Engineer: The site on this target, an AP2 domain-containing protein from Gammaproteobacteria, combines helices rich in lysine and arginine with strands that expose nonpolar side chains. Charged groups are costly to strip of water, while greasy ones tend to be buried, and our 76-residue minibinder has to deal with both.

The target sequence is: MSVKLLDNEAFYGYRVRRTVDARLYQEYFSLKKNGKRLRGDARKRIESAADRRDRELARAQLKAKQENKADRCFNSDGSVRGISYLIKNEKSGTRTPIFQVGIASELDGKIICTSYSINAHGEEQAWRMAVRTFAEHKGIGKNSRLYAQLVDARPRLLKARRKLQDKKTRRKSVKHAVKKAVAKVGKRSAKKSVKKAASKAANKAVRHAGKKTAKKTLKKAANKAAKKAARKAAR

The starting binder is: SDKKKELAKQALRAYAFYLMASGEYDDEEIVDKVEDLAEDYGVDEDDVIDSDFSEFLGLDLEELKELYEDYKKYLQ

Backbone model:
Amino acid sequence: MSVKLLDNEAFYGYRVRRTVDARLYQEYFSLKKNGKRLRGDARKRIESAADRRDRELARAQLKAKQENKADRCFNSDGSVRGISYLIKNEKSGTRTPIFQVGIASELDGKIICTSYSINAHGEEQAWRMAVRTFAEHKGIGKNSRLYAQLVDARPRLLKARRKLQDKKTRRKSVKHAVKKAVAKVGKRSAKKSVKKAASKAANKAVRHAGKKTAKKTLKKAANKAAKKAARKAAR
Amino acid sequence: SDKKKELAKQALRAYAFYLMASGEYDDEEIVDKVEDLAEDYGVDEDDVIDSDFSEFLGLDLEELKELYEDYKKYLQ
Repeated sequence: MSVKLLDNEAFYGYRVRRTVDARLYQEYFSLKKNGKRLRGDARKRIESAADRRDRELARAQLKAKQENKADRCFNSDGSVRGISYLIKNEKSGTRTPIFQVGIASELDGKIICTSYSINAHGEEQAWRMAVRTFAEHKGIGKNSRLYAQLVDARPRLLKARRKLQDKKTRRKSVKHAVKKAVAKVGKRSAKKSVKKAASKAANKAVRHAGKKTAKKTLKKAANKAAKKAARKAAR
Repeated sequence: SDKKKELAKQALRAYAFYLMASGEYDDEEIVDKVEDLAEDYGVDEDDVIDSDFSEFLGLDLEELKELYEDYKKYLQ
């Protein structure tokens, strides 16, 4: 429910809260005036104002979803928003590759999280099952061009997964190089502080590296972070 | 401690899934938002982003966000 009654030391009244087109709207409607709780018609007027605002935001939310349906199904790299490829670690120790559908359902407003085992179905069938679930909960017809685009997006998802894995590998390499440099320089206490700062700098550098020679960028970031931390420890 | 680290991991999993399920964020944005927070708590972001979110089944987006904020309270 997007209208919630709050009753605490700081506030008594309604909070109206909705996300519209990636922007959070959060507005408050007090049921107090001059330190006293409102009653009767005055209270009803505030309740009606909060309900009216919630309906306005609900209409804006629906309109934004309808206008952006095709654009909102895909990430910038062409993979599908809300379908992930991952490896589930079972309690038995078995590693199970899956497609996981995690979306807010347009049918009932509840989050669904449904997985399809690639081992059990094969990659193509598991993907088709994931797309079917996604489309059902997003109100996308099986005969639509958008549905066909969703089915065809499997190579883009696998490419996106590979890109994320490469980024992770580069980040781990930088963290290892920083740890090595810090071990040569700092005390134990300074070493923990340096590792945290250097790791954050390395993550930032990897995020901004682009097509550039990653090795040069990683070495530069690691050396800079180690020098910065050494000066701080010497303080 | 290990208990604070595990609690932070669960808080971040709720946050990441909230961002994913909302449909409002590009996957790359979600990774960037989570990476910095994961480093603050000493959590491996792979354990957050590449995890099974089935435990959150049946919540709505507001409930999922509230779950994140509740976990976050216990990290202080």

What kind of evidence do we have?

Analyst: The structures and all effects on binding are computed predictions, with nothing measured. Each mutant is compared with the current lead, which at first is the starting binder.

Engineer: Give me a call on F53V/L61K/L64H/K65N: keep, cut, or indifferent?

Analyst: Cut; predicted binding is far worse. In the lead, binder L61 and L64, on the third helix, rest against target I111, with L61 also reaching target A104. The backbone of binder F53 hydrogen-bonds to target Q100, while binder K65 has no stable partner. The mutant cannot be placed reliably. Polar groups probably suit that nonpolar patch poorly, but the replacements come together, so none can be singled out.

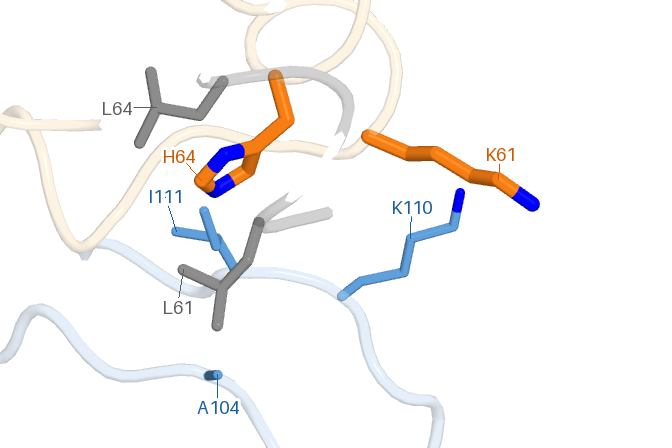
L61K and L64H are overlaid on the lead's pose near target A104, K110 and I111, with old side chains in gray, new ones in orange and target residues in blue. Throughout, dashed lines are the polar contacts of just the one model drawn; some don't hold up in repeat predictions, and the text doesn't count them.

Engineer: What's the predicted effect of D46E on binding?

Analyst: Neutral. At this binder loop position, glutamate lies against target K168 and forms a salt bridge with it, just as aspartate does. The charge is the same, and a flexible lysine can presumably adjust to the extra length. Elsewhere, binder E39 loses its salt bridge to target K175. The lead keeps D46.

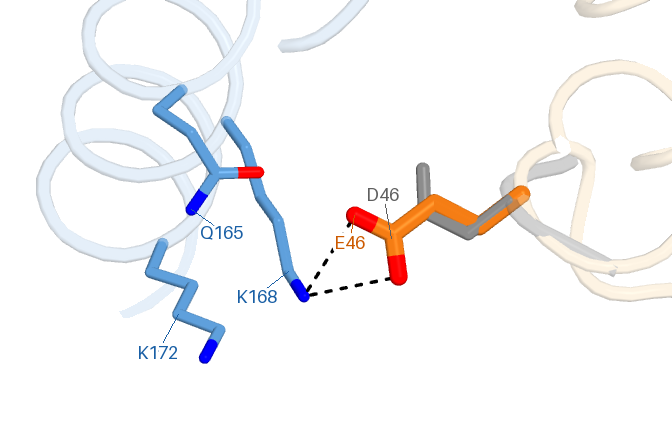
D46E is shown with target Q165, K168 and K172.

Engineer: Is binding predicted to be gained or reduced with F17D?

Analyst: Reduced, by a large margin. Binder F17, on the first helix, lays its ring over target G102, I111 and C113. Glycine has no side chain, which leaves room for a ring to approach the strand closely. With aspartate, no dependable pose emerges. The likely reason is that a small charged group cannot cover this surface and is costly to bury there.

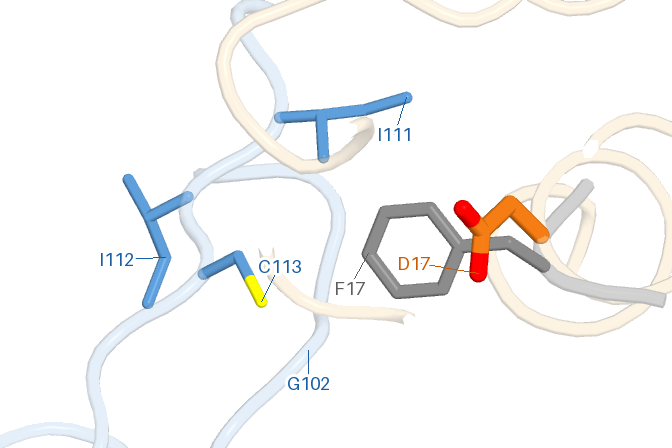
F17D is overlaid on the lead's pose beside target G102, I111, I112 and C113.

Engineer: Keep, cut, or indifferent on A21W/D32G/D40W/D50Y?

Analyst: Cut; modelled binding drops sharply. In the lead, binder A21 nestles against target I103 and I111 and shares a backbone hydrogen bond with target A104. Binder D32, D40 and D50 form salt bridges with target K167, K200 and R161, respectively. The mutant's position is too uncertain to trace contacts. Tryptophan may crowd the close approach at 21, but the lost charges or a helix-weakening glycine could also matter.

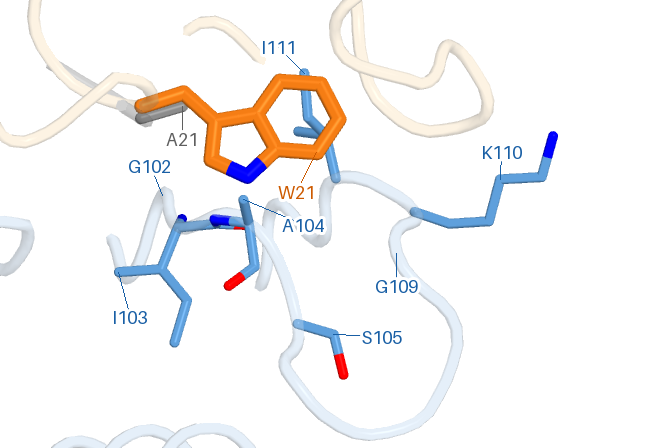
A21W is overlaid on the lead's pose among target G102, I103, A104, K110 and I111.

Engineer: How is M20Y/E24Q/E35Y/D46S expected to affect binding?

Analyst: Negative, and strongly so. Binder M20 only grazes target G102 in the lead, while binder E24, E35 and D46 pair with target R72, R171 and K168. No trustworthy arrangement is found for the mutant. Removing those acids together may weaken the attraction to a basic surface, though a bulky ring at 20 is another possible cause.

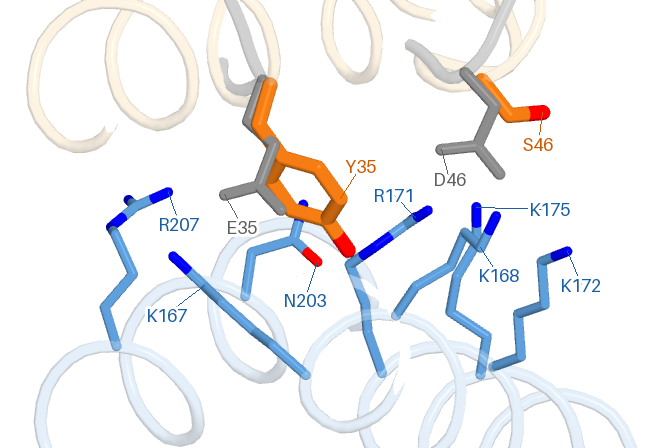
E35Y and D46S are overlaid on the lead's pose near target K167, K168, R171 and K172.

Engineer: Does E39I/D46I/F53D/L57F gain or reduce predicted binding?

Analyst: It reduces it greatly. Isoleucine cannot make the salt bridges that binder E39 and D46 form with target K175 and K168. In the binder's long loop, F53 bonds to target Q100 through its backbone, and L57 leans on target I112. Changing these side chains might reshape the loop, but without a credible model of the complex, the cause stays open.

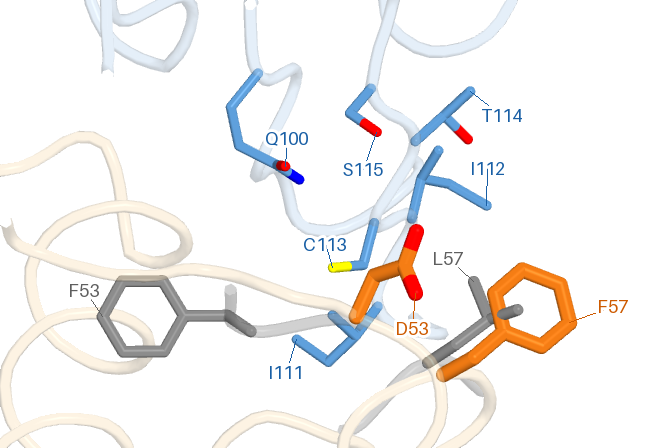
L57F and F53D are shown with target Q100, I111, I112 and C113.

Engineer: What's your call on L64N?

Analyst: Cut; computed binding is far worse. Binder L64 sits against target I111, and with asparagine the binder has no reliable placement. The two side chains are similar in size, so polarity is the likelier problem, whether at the contact or in the binder's own fold. Histidine at this position was also part of a mutant that fared badly, which fits that reading.

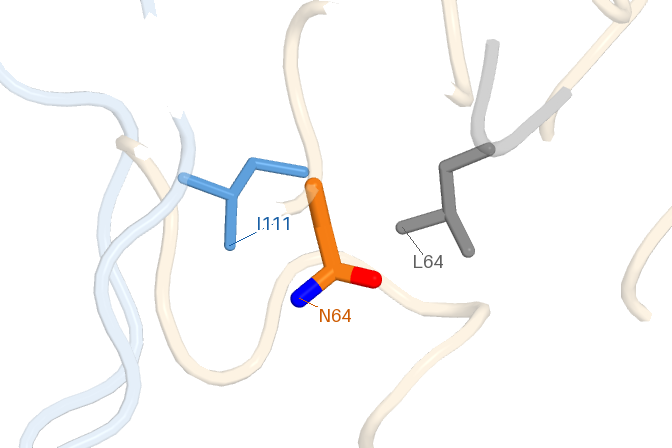
L64N is overlaid on the lead's pose next to target I111.

Engineer: What's the modelled effect of M20N/D26E/E45Y/E62D?

Analyst: Negative, and the loss is large. Binder D26, in the loop after the first helix, fits against target N75 and hydrogen-bonds to target S76, including its backbone. Binder M20 has only its light contact with target G102, and binder E45 and E62 have no lasting partners. The mutant's pose is unresolved. A longer acid at 26 could spoil short-range hydrogen bonds, although the other replacements might disturb the fold.

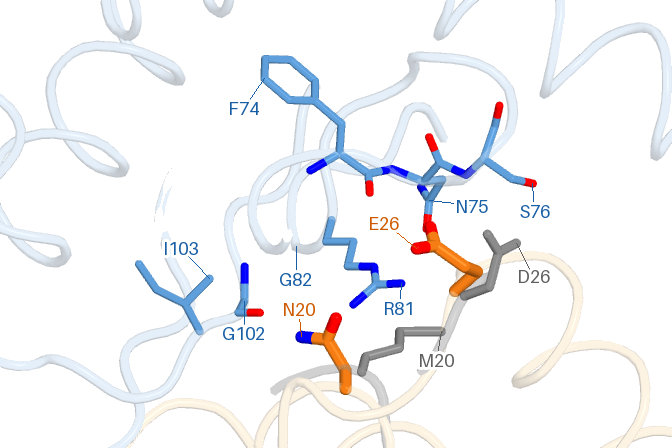
D26E and M20N are overlaid on the lead's pose near target N75, S76, R81 and G102.

Engineer: Is binding expected to be gained or reduced with D50W?

Analyst: Gained. The aspartate in this binder loop forms a salt bridge with target R161, whereas tryptophan lies against both R161 and target L164. An aromatic ring can sit along an arginine while covering a leucine, and that burial plausibly outweighs an exposed charge pair. This mutant becomes the current lead.

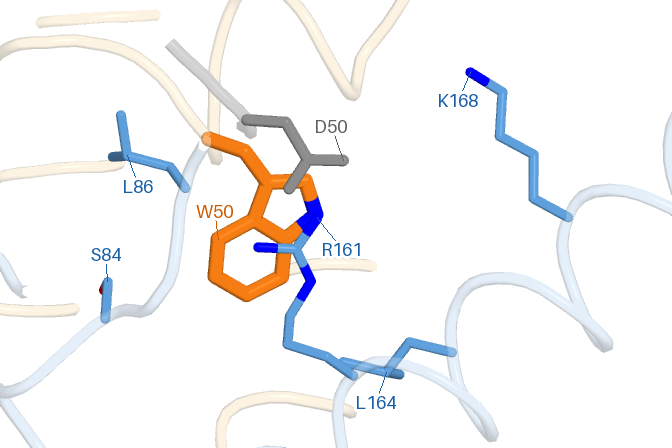
D50W is shown with target S84, L86, R161, L164 and K168.

Engineer: Give me a call on Y25E/V31E/L57S/D60T.

Analyst: Keep; predicted binding improves. Binder Y25 only brushes target N75 and R81, whereas E25 makes a backbone hydrogen bond to R81. Binder position 57 shifts from target I112 to target C113. Binder 31 stays in faint contact near target L164, as does binder 60 near target K110. Meanwhile, target K168 loses a salt bridge with binder D44 and close packing with binder D46. Added negative charge may suit the basic surface, but no single replacement can take the credit. All four join W50 in the current lead.

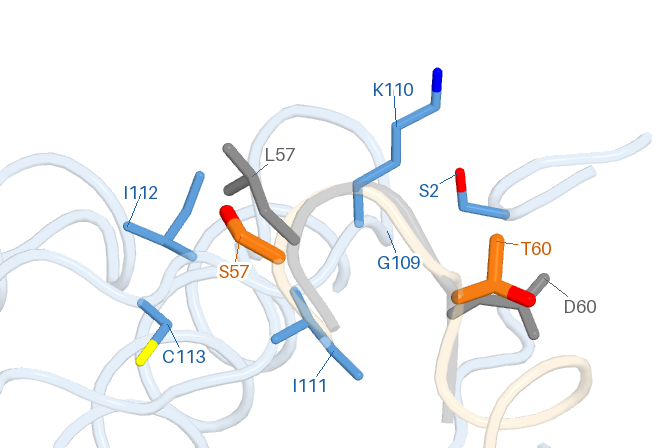
L57S and D60T are shown with target G109, K110, I111, I112 and C113.

Engineer: A verdict on the predicted effect of E35I?

Analyst: Neutral. Binder E35, on the second helix, runs alongside target R171 and forms a salt bridge with it, while isoleucine hardly reaches it. That pair seems dispensable on its own, perhaps because water competes for both charges. The lead retains E35.

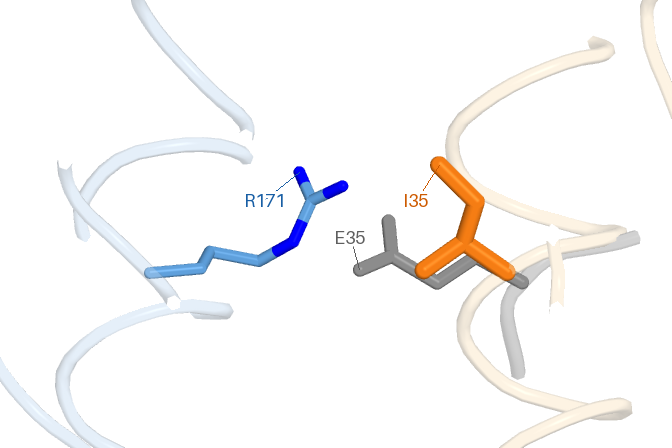
E35I is shown with target R171.

Engineer: Is modelled binding gained or reduced with E31L?

Analyst: Neither; it's essentially unchanged. Binder E31 skims target L164 and K168, whereas leucine settles against L164. The added nonpolar contact may be offset by the loss of an acid near a lysine, or may simply be too small to matter. E31 stays.

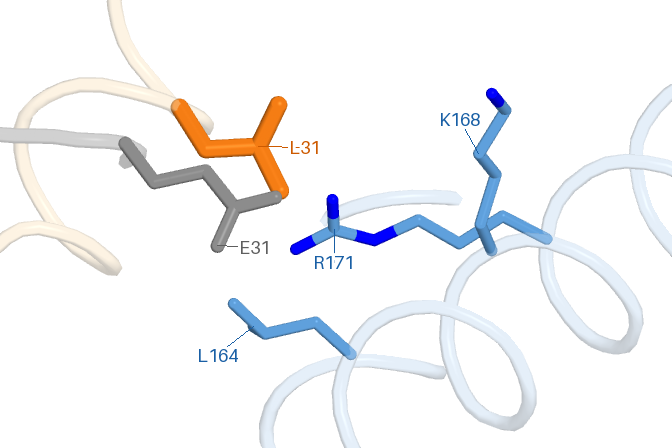
E31L is shown with target L164, K168 and R171.

Engineer: Keep, cut, or indifferent on E24Y/D27Y/E45Q/W50D?

Analyst: Indifferent; computed binding is about flat. Binder Y24 rests on target R72 in place of a salt bridge. Binder Y27 keeps its backbone bond to target N75 and gains target L164, but gives up aspartate's other contacts with N75 and target R161. Binder Q45 moves from the fringe of target K168 onto target R171. Binder D50 trades the ring's contacts with target S84, R161 and L164 for salt bridges to R161 and K168. Elsewhere, binder D46 takes over R171 from binder E35, and binder E25 and D32 lose their bonds to the target.

Since tryptophan at 50 helps on its own, something here probably compensates for its removal, perhaps Y27 covering L164. The lead is unchanged.

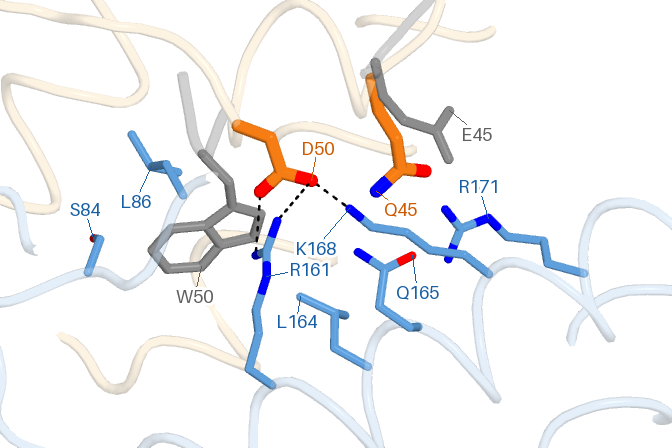
W50D and E45Q are shown with target S84, R161, L164, K168 and R171.

Engineer: What's the expected effect of D32E?

Analyst: Neutral. Binder D32, on the second helix, pairs with target K167, while glutamate finds no consistent partner. Binder E28 also reaches K167 in the lead, which may make this bridge redundant. The lead keeps D32.

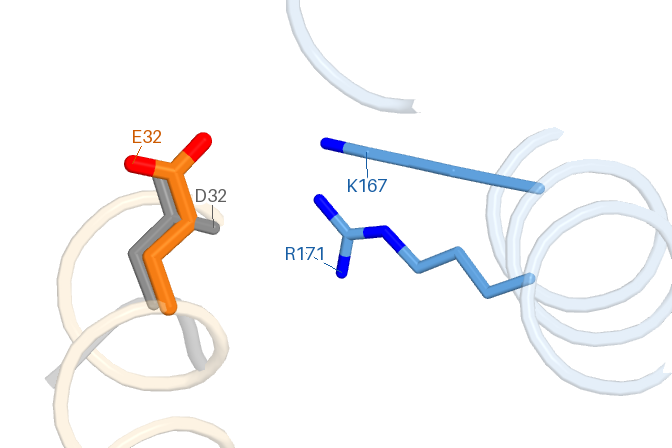
D32E is shown with target K167 and R171.

Engineer: Is predicted binding gained or reduced with W50Q/S57W/G58D/L61W?

Analyst: Reduced, and by a lot. Binder Q50 hydrogen-bonds to target R161 but no longer covers target S84 and L164. Binder W57 still meets target C113. Binder W61 keeps leucine's contacts with target A104 and I111 and adds a backbone bond to target G109. However, binder D58 loses glycine's backbone hydrogen bond with I111, and binder S51 lets go of target Q100. Glycine can adopt backbone angles that other residues resist, so G58D may distort the loop, but the lost ring at 50 could also contribute. None of these replacements is carried forward.

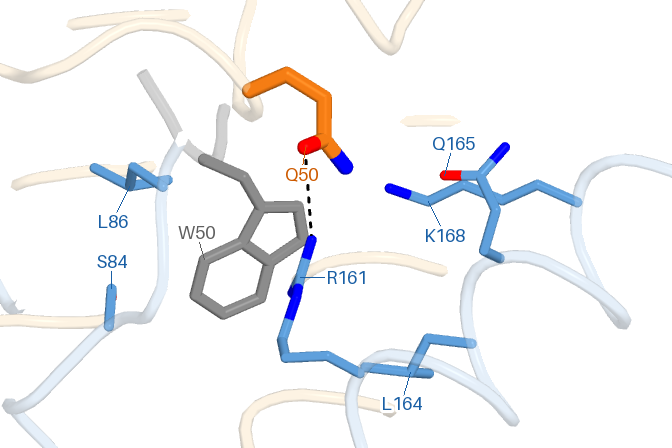
W50Q is shown with target S84, L86, R161, L164 and K168.

Engineer: Which design comes out best overall?

Analyst: The one carrying Y25E/V31E/D50W/L57S/D60T. It is predicted to bind far better than the starting binder, and its interface is modelled with confidence.

Its sequence is: SDKKKELAKQALRAYAFYLMASGEEDDEEIEDKVEDLAEDYGVDEDDVIWSDFSEFSGLTLEELKELYEDYKKYLQ

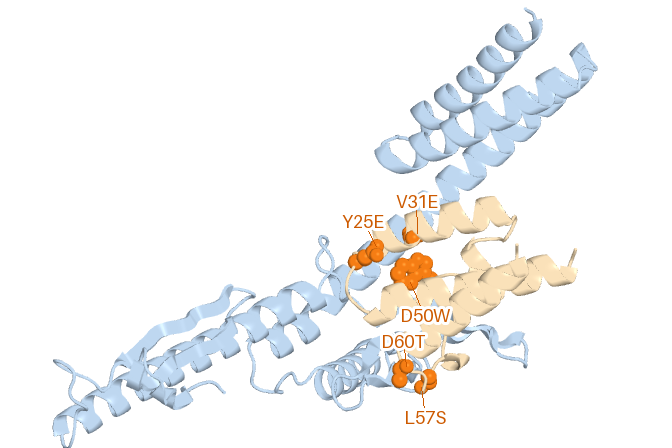
The final complex shows the target in pale blue and the binder in pale orange, with side chains that differ from the start as orange spheres.

Engineer: So what does this target want from a binder?

Analyst: The predictions favor nonpolar cover over target G102, I111 and C113. Binder F17 and L64 have the clearest support, since a charged or polar replacement at either is enough for a large predicted loss. Binder A21 and L61 extend that patch, and backbone hydrogen bonds from binder A21, S51, F53, G58 and L59 secure the strands. Keeping 21 small and 58 as glycine looks prudent, as does keeping D26 against target N75 and S76, though these are only changed in combinations.

On the helical side, the predictions favor an aromatic side chain covering target R161 and L164, as binder W50 does, with acids facing the surrounding lysines and arginines. Individual replacements at binder 31, 32, 35 and 46 make little predicted difference. Mutants that remove several acids often fare badly, but they carry other changes too, so stripping charge is a risk rather than a proven cause. What the predictions most clearly advise against is putting charged or polar side chains on the patch around target I111.